A surface that mixes greasy patches, exposed backbone and charged side chains asks a binder to do several kinds of chemistry at once. The site considered here, on the protein ACR (COG1399) from Mageeibacillus indolicus, is such a surface, and the binder is a 64-residue minibinder with two helices. Every structure and binding effect below comes from computation, not measurement.

Target sequence: MEVDVRKLIGIVGASMEIEVCEILSADRRSFEGIDLTEPVEVKARLTNKGEGRLCLTGRAKVTLTGECARCNTAVRQDLNVNLTAEYRPNCVPEITEDQSRPVDDESEIYAYCGHVVDLEQAVADRLLPSIPMRLLCSEDCRGLCPYCGANRNHADCRCAAERTMNNSPFGKLKNLLN

Starting binder: SEELRDLRRQLKFFLKRFREEEKYYEEKAFVNGDEEAREEFKDYERRYEFERRRLVRRILRARQ

Predicted complex (target, then binder):
């Protein structure tokens, strides 16, 4: 997601609008079993704050695809996050990355060199942590029966009742007497 | 680095715990009723997502 900022660098207070739709690079789109295979839509603005500082504000959106964690049906869900970042020139050799970064997890400071700003890391830093731990087909999904596999959104089964009956001392005795 | 390895180990343990809790609440929902067990799990899930988000962000930064 490289952006040419030559028009912006020379004029403090200038801004430029950014609209891109790209798939993240392989090392940025895959994380701990998650793979963002859909294009990421970025609508943002870069503003020259002076002294080489460029402020990024906007939104990133991607469609998540997968299977419902409860009933395993196919799911598509939009993930939309805010982008807020500052780009600082890093052609100065005396600045270490650790000293130039806030400690907090919401750090929004990135480096650029020359006339190109790469948005990909800032976008990944906002998208990947925001991916939910599970996708659901609906908030009210009843899931699959853990014993028989029936989709409880469409059918009821007696596996829970039979399990309670058969696993209790009274349940086993009752079955033997009948 | 040592920090990155430690953070990844923390994330793996965290996700394993979440999956175990998920299984527990699925079975509990059959015994105690879907609504009550689902609400209890939503509270656990919210806390897990908060901590997961922080761990993922730290891992992504440590990889740079």
């Amino acid at each position: 997601m490289e952006v040419d900022v030559r028009k912006l660098i020379g004029i403090v207070g200038a801004s430029m609008e950014i609209e891109v739709c790209e798939i993240l690079s392989a090392d940025r789109r895959s994380f701990e079993g998650i793979d963002l295979t859909e294009p990421v839509e970025v609508k943002a603005r870069l503003t020259n704050k002076g002294e080489g500082r460029l402020c990024l504000t906007g939104r990133a959106k991607v469609t998540l695809t997968g299977e419902c964690a409860r009933c395993n049906t196919a799911v598509r869900q939009d993930l939309n996050v805010n982008l807020t970042a500052e780009y600082r020139p890093n052609c100065v050799p005396e600045i270490t990355e650790d000293q130039s970064r806030p400690v907090d997890d919401e750090s929004e400071i990135y480096a650029y060199c020359g006339h190109v700003v790469d948005l990909e890391q800032a976008v990944a830093d906002r998208l990947l942590p925001s991916i939910p731990m599970r996708l659901l087909c609906s908030e009210d999904c009843r899931g699959l029966c853990p014993y028989c596999g029936a989709n409880r959104n469409h059918a009821d089964c007696r596996c829970a009742a039979e399990r309670t009956m058969n696993n209790s001392p009274f349940g086993k005795l009752k079955n033997l007497l009948n | 680095s040592e920090e990155l390895r430690d953070l990844r180990r923390q994330l793996k343990f965290f996700l394993k715990r979440f999956r175990e809790e998920e299984k527990y609440y699925e079975e509990k929902a059959f015994v105690n009723g879907d609504e009550e067990a689902r609400e209890e799990f939503k509270d656990y899930e919210r806390r897990y997502e908060f901590e997961r988000r922080r761990l993922v962000r730290r891992i992504l930064r440590a990889r740079q």

Each variant makes substitutions in the binder and is compared with the working design, the best one up to that point.

## Positions 30, 34 and 53

Do F30R, D34N and R53E compromise predicted binding? F30 rests against the target's C145, P146, R152 and A160, D34 pairs with its R152, and R53 lies on its P129.

Yes, severely. No reliable pose emerges, so there are no new contacts to inspect. Trading a ring for a positive charge beside target R152, while removing that arginine's acidic partner, is a plausible cause.

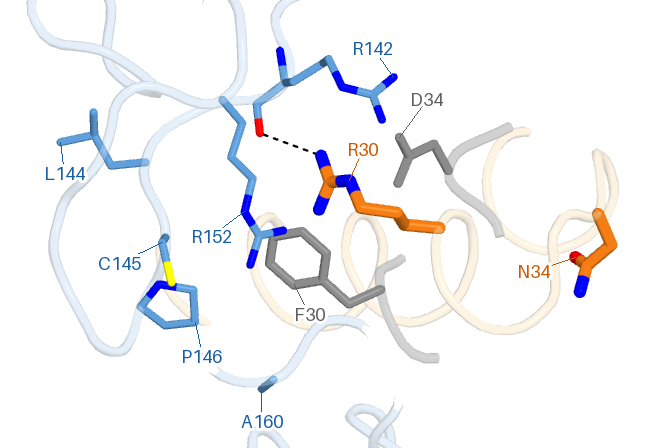
F30R and D34N near target C145, P146, R152 and A160, with old side chains gray, new ones orange and target residues blue. These views use one predicted model apiece and draw its polar contacts as dashes; the text follows the consensus of the predictions, so the two can differ.

## Position 52

What does R52Q do to predicted binding? R52 hydrogen-bonds to the backbone of target I131 and leans on target M133.

Very little. Glutamine keeps both contacts, suggesting that a hydrogen-bond donor can serve here without a charge. The working design keeps arginine.

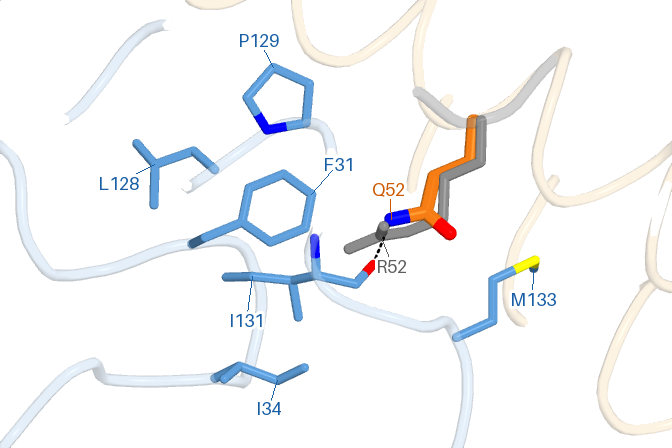
R52Q beside target I131 and M133.

## Positions 27, 53 and 56

Are E27W, R53W and V56D harmful or helpful? E27 has no steady partner, R53 touches target P129, and V56 sits on target F31, L128 and P129.

Harmful, the model says. In a different pose, W27 reaches target R70 and R142, while W53 and D56 lose touch. Aspartate probably suits valine's hydrophobic patch poorly.

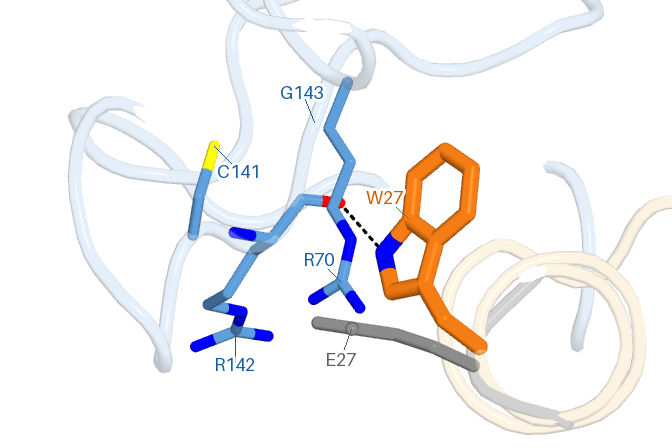
E27W near target R70 and R142, with the old binder laid onto the new pose.

## Positions 49, 58 and 61

What should we expect from E49W, R58Y and R61Q? E49 packs against target M133 and bonds to its backbone, R58 has no lasting contact, and R61 grazes target S107 and E108.

Probably much weaker engagement, as the model cannot place this binder with confidence. Tryptophan may be too bulky for the spot against the target backbone, though it is not tested alone.

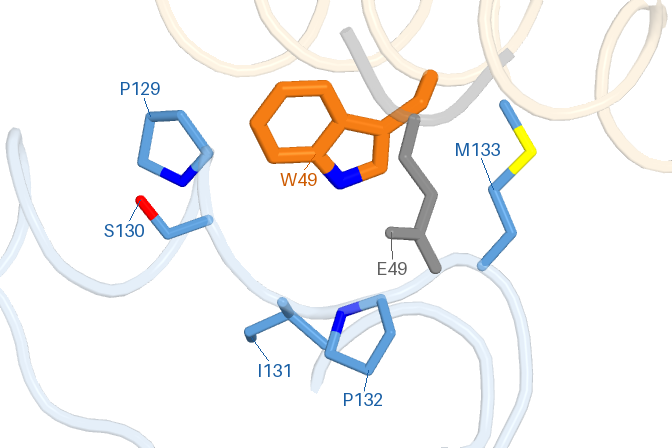
E49W by target I131, P132 and M133.

## Position 48

Does Y48A compromise predicted binding? The tyrosine is one of several binder side chains against target M133.

No, it strengthens it, and Y48A enters the working design. Alanine only brushes M133, and binder R57 now sits near the like-charged target R126, so the contacts do not explain the gain. Perhaps removing the ring relieves crowding.

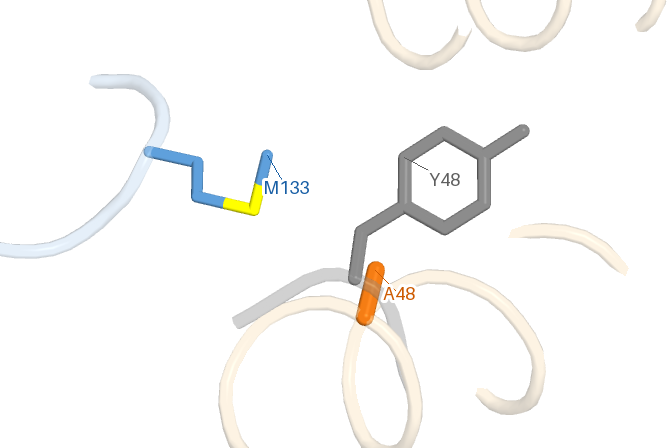
Y48A next to target M133.

## Positions 18, 49 and 59

What is the predicted consequence of F18Q, E49A and I59A? F18 and E49 both touch target M133, and I59 touches target F31.

Decline. Q18 and A59 keep their partners, but A49 has none. The pose shifts, taking binder F14 off M133 and binder F30 off target C145 and P146. Smaller or more polar side chains may hold the helices in place less well.

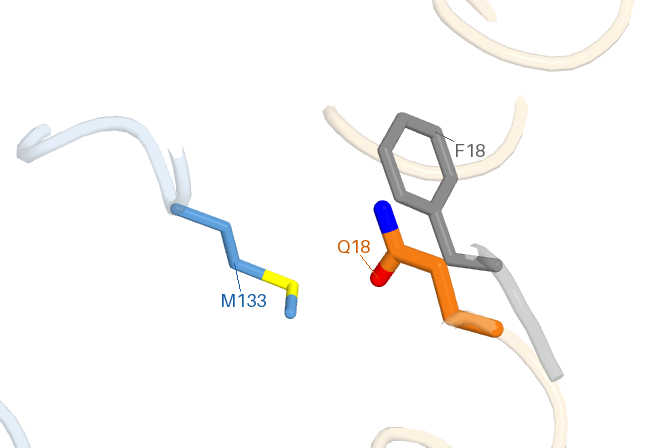
F18Q beside target M133.

## Position 14

Is F14Y harmful or helpful? The phenylalanine lies against target M133.

Neither; it is predicted to be roughly neutral, and is not kept. Tyrosine barely reaches M133, while binder E49 picks up target P132 and a bond to the M133 backbone. The changes may offset each other.

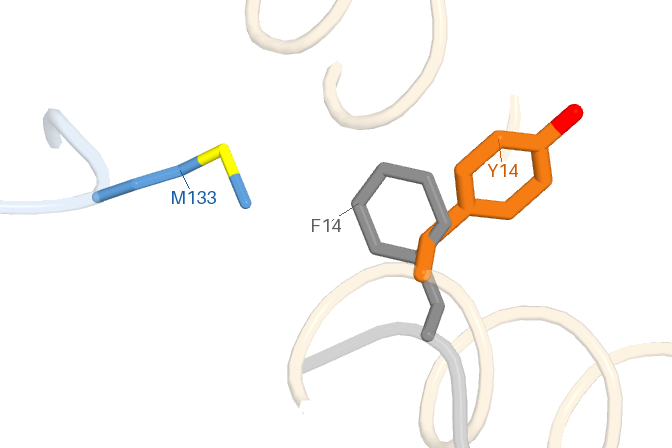
F14Y beside target M133.

## Positions 18, 19 and 61

What do F18I, R19K and R61Q mean for target engagement? F18 packs against target M133, while in the working design R19 and R61 bond to the backbones of target M133 and D105, respectively.

Probably much weaker engagement. I18 still touches M133, but K19 and Q61 find no steady partners, and binder F14 loses M133 too. Arginine's reach and multiple donors may be hard to replace.

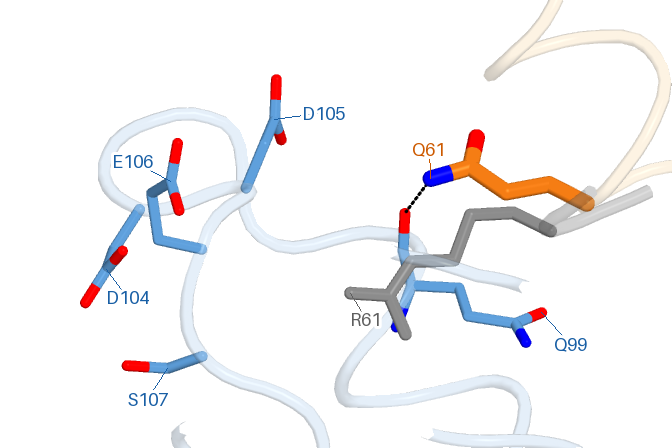
R61Q near target D104, D105 and E106.

## Positions 41, 56 and 58

Do F41E, V56Q and R58H compromise predicted binding? F41 lies along target R134, V56 covers target F31, L128 and P129, and R58 has no regular partner.

Yes, badly. The pose shifts, and although E41 forms salt bridges with target R70 and R134, Q56 retains only P129 and H58 stays out of contact. New charge pairs apparently cannot make up for the lost packing.

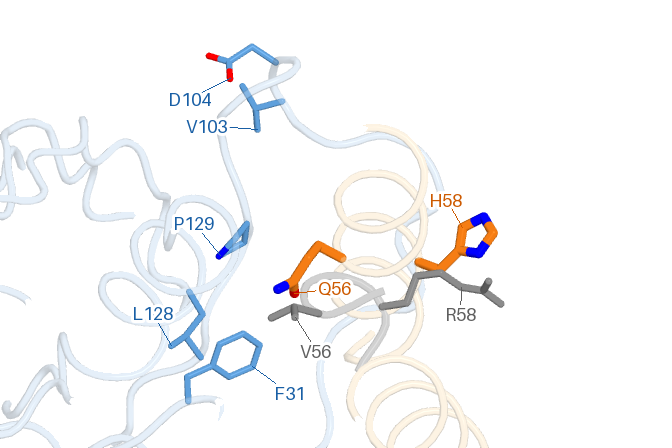
V56Q and R58H with target F31, L128 and P129.

## Positions 14, 18 and 57

How would one word sum up the predicted effect of F14Y, F18Y and R57M? Both phenylalanines touch target M133, and R57 rests on target P129, close to the positive R126.

Decline. Y14 only skims M133, Y18 keeps it and adds a hydrogen bond to target R134, and M57 stays on P129. Binder R38 loses contact with target R70, C141 and R142. Since F14Y alone is neutral, suspicion falls on the other two or on the combination.

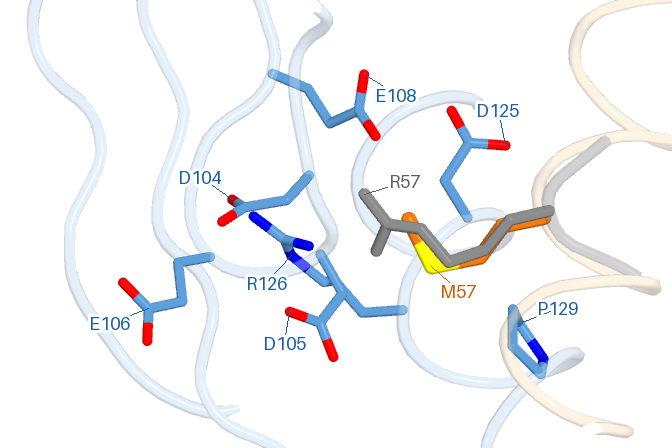
R57M near target R126 and P129.

## Positions 15, 49 and 53

Are L15Y, E49Q and R53A harmful or helpful? L15 hardly reaches target M133, E49 packs against it, and R53 sits on target P129.

Helpful, by prediction, and all three join the working design. Y15 packs against target E32 and M133, Q49 bonds to the backbones of target I131 and M133, and A53 still touches P129. Binder R19 also pairs with target E32. An amide can both donate and accept hydrogen bonds, which should suit exposed backbone, but the credit cannot be divided.

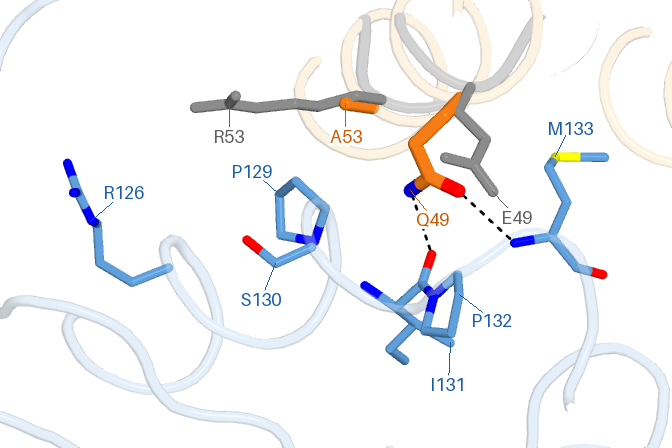
E49Q and R53A along target P129, I131, P132 and M133.

## Positions 26, 30 and 56

What should E26Y, F30L and V56Y do to engagement? E26 forms a salt bridge with target R70, F30 contacts target C145, P146, Y147, R152 and A160, and V56 touches target L128 and P129.

Probably weaken it greatly. Y26 moves to target R142 and G143, L30 keeps only P146 and R152, and Y56 adds target F31. The pose shifts and binder Q49 loses its backbone bonds, perhaps because the larger residue at 56 displaces the helix.

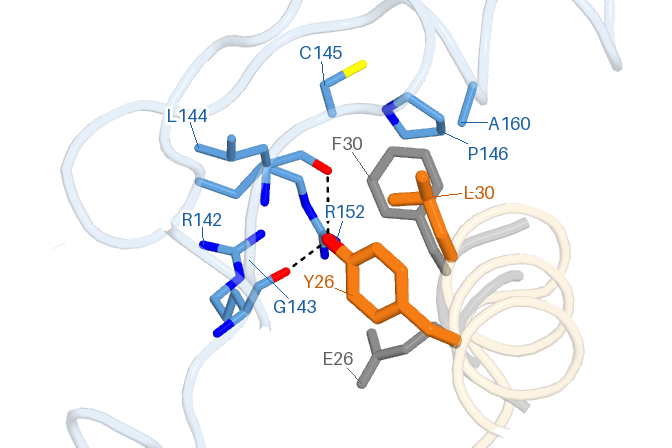
F30L and E26Y near target R142, G143, P146 and R152.

## Positions 15, 30 and 52

Do Y15S, F30Q and R52V compromise predicted binding? Y15 covers target E32 and M133, F30 occupies the patch around target P146, and R52 bonds to the backbones of target L128, P129 and I131.

Yes, heavily. In a shifted pose, S15 just grazes E32, Q30 swaps packing for hydrogen bonds to target R142 and R152, and V52 keeps only M133. Valine's side chain cannot donate hydrogen bonds, and losing two rings likely adds to the cost.

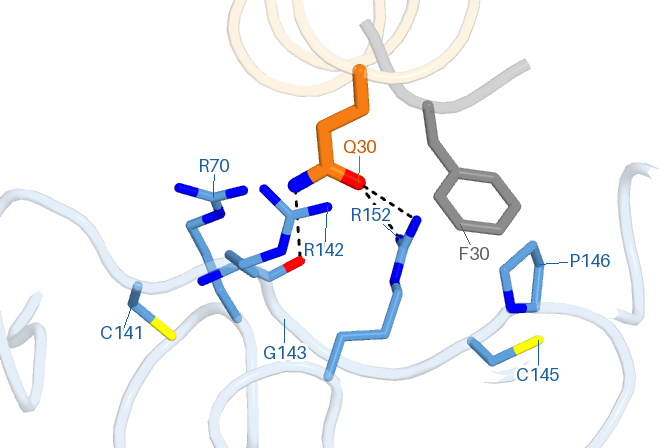
F30Q among target R142, C145, P146 and R152.

## Positions 14, 29 and 30

What is predicted for F14L, A29G and F30Y? F14 touches target M133, A29 has no steady contact, and F30 lies on the patch around target P146.

Improvement, and all three are carried forward. L14 stays on M133 and G29 remains out of contact. Y30 packs against target C145, P146, Y147 and A160 and adds a hydrogen bond to the A160 backbone. Keeping the ring while gaining a polar anchor is an appealing explanation, though F30Y is not isolated.

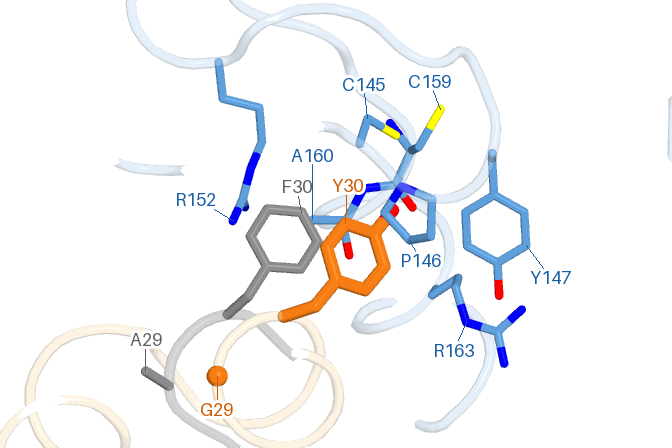
F30Y and A29G near target C145, P146, Y147 and A160.

## Positions 14, 41 and 57

Are L14Y, F41M and R57M harmful or helpful? The original residues lie against target M133, R134 and P129, respectively.

Very harmful, according to the model. Both methionines keep those partners, but Y14 scarcely meets M133, and binder R52 loses its bond to target L128 and its packing on I131. These modest changes do not fully explain so large a drop.

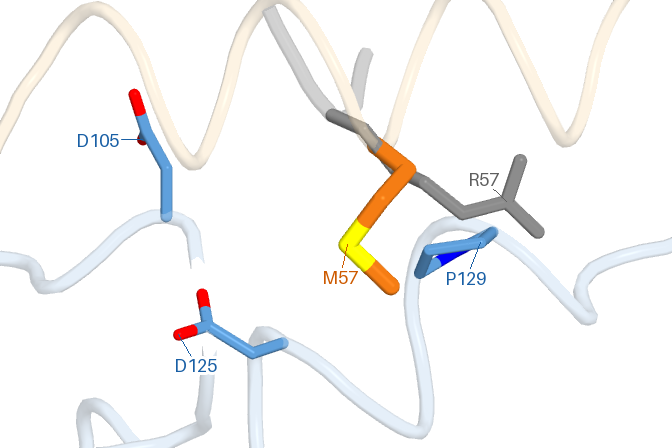
R57M near target D105, D125 and P129.

## Positions 19, 41 and 45

What follows for engagement from R19E, F41L and E45R? R19 pairs with target E32, while F41 packs along target R134 and E45 forms a salt bridge with it.

Probably a steep loss. E19 only brushes R134, L41 loses contact, and R45 ends up near the positive target R70. Reversing two well-matched charges is the likely problem.

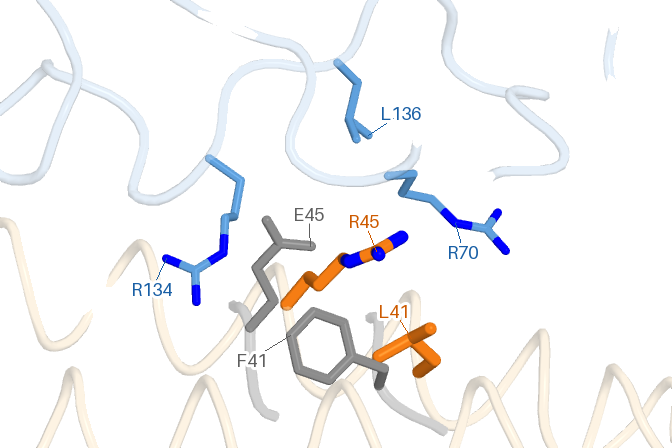
E45R and F41L near target R70 and R134.

## Positions 30, 52 and 57

Do Y30W, R52E and R57N compromise predicted binding? Y30 packs around target P146 and bonds to the A160 backbone, R52 bonds to the backbones of target L128, P129 and I131, and R57 rests on P129.

Yes, drastically, and no trustworthy pose remains. Glutamate cannot donate to backbone carbonyls as arginine does, and tryptophan may not fit where tyrosine sits.

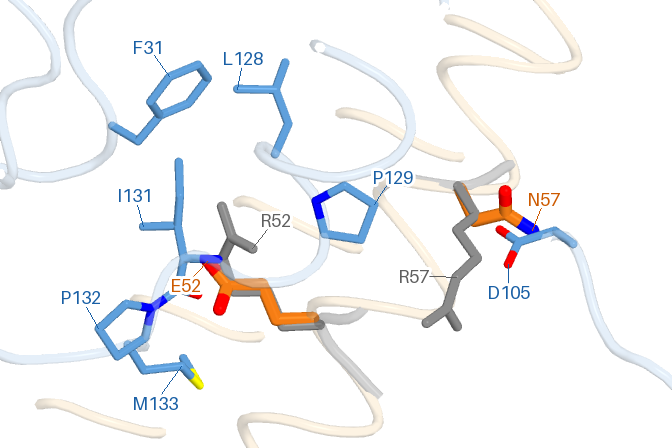
R52E and R57N near target L128, P129 and I131, with the variant laid onto the earlier design's pose.

## What this target wants

The best design carries F14L, L15Y, A29G, F30Y, Y48A, E49Q and R53A. It is predicted to bind far better than the starting binder, with a confidently modelled interface.

Final binder: SEELRDLRRQLKFLYKRFREEEKYYEEKGYVNGDEEAREEFKDYERRAQFERARLVRRILRARQ

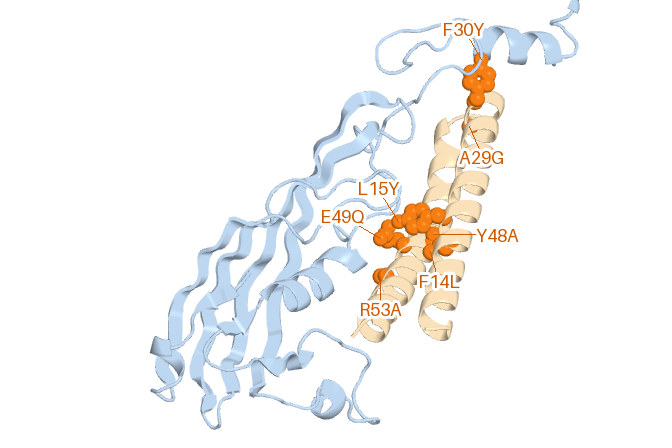
The final complex, with the target pale blue, the binder pale orange and side chains that differ from the start as orange spheres.

The predictions favor hydrophobic contact with target M133 from binder L14, Y15 and F18, with a small residue at 48. They favor hydrogen-bond donors at binder 49 and 52, here glutamine and arginine, facing the target backbone from L128 to M133. Nearby, binder A53, V56, R57 and L60 cover target P129, and V56 and L60 also reach L128. At the other end, binder position 30 does best with tyrosine or phenylalanine against the patch around target P146.

Charges should complement the target: binder E22 and E45 meet target R134, with binder F41 packed alongside, E26 and D34 meet target R70, and R19 meets target E32.

The predictions argue against reversing those charges, putting polar or bulky residues at 56, losing the ring at 30 or 41, or removing the donor at 52. These cautions come from variants with several substitutions, so they are less certain than the single-substitution result at 48.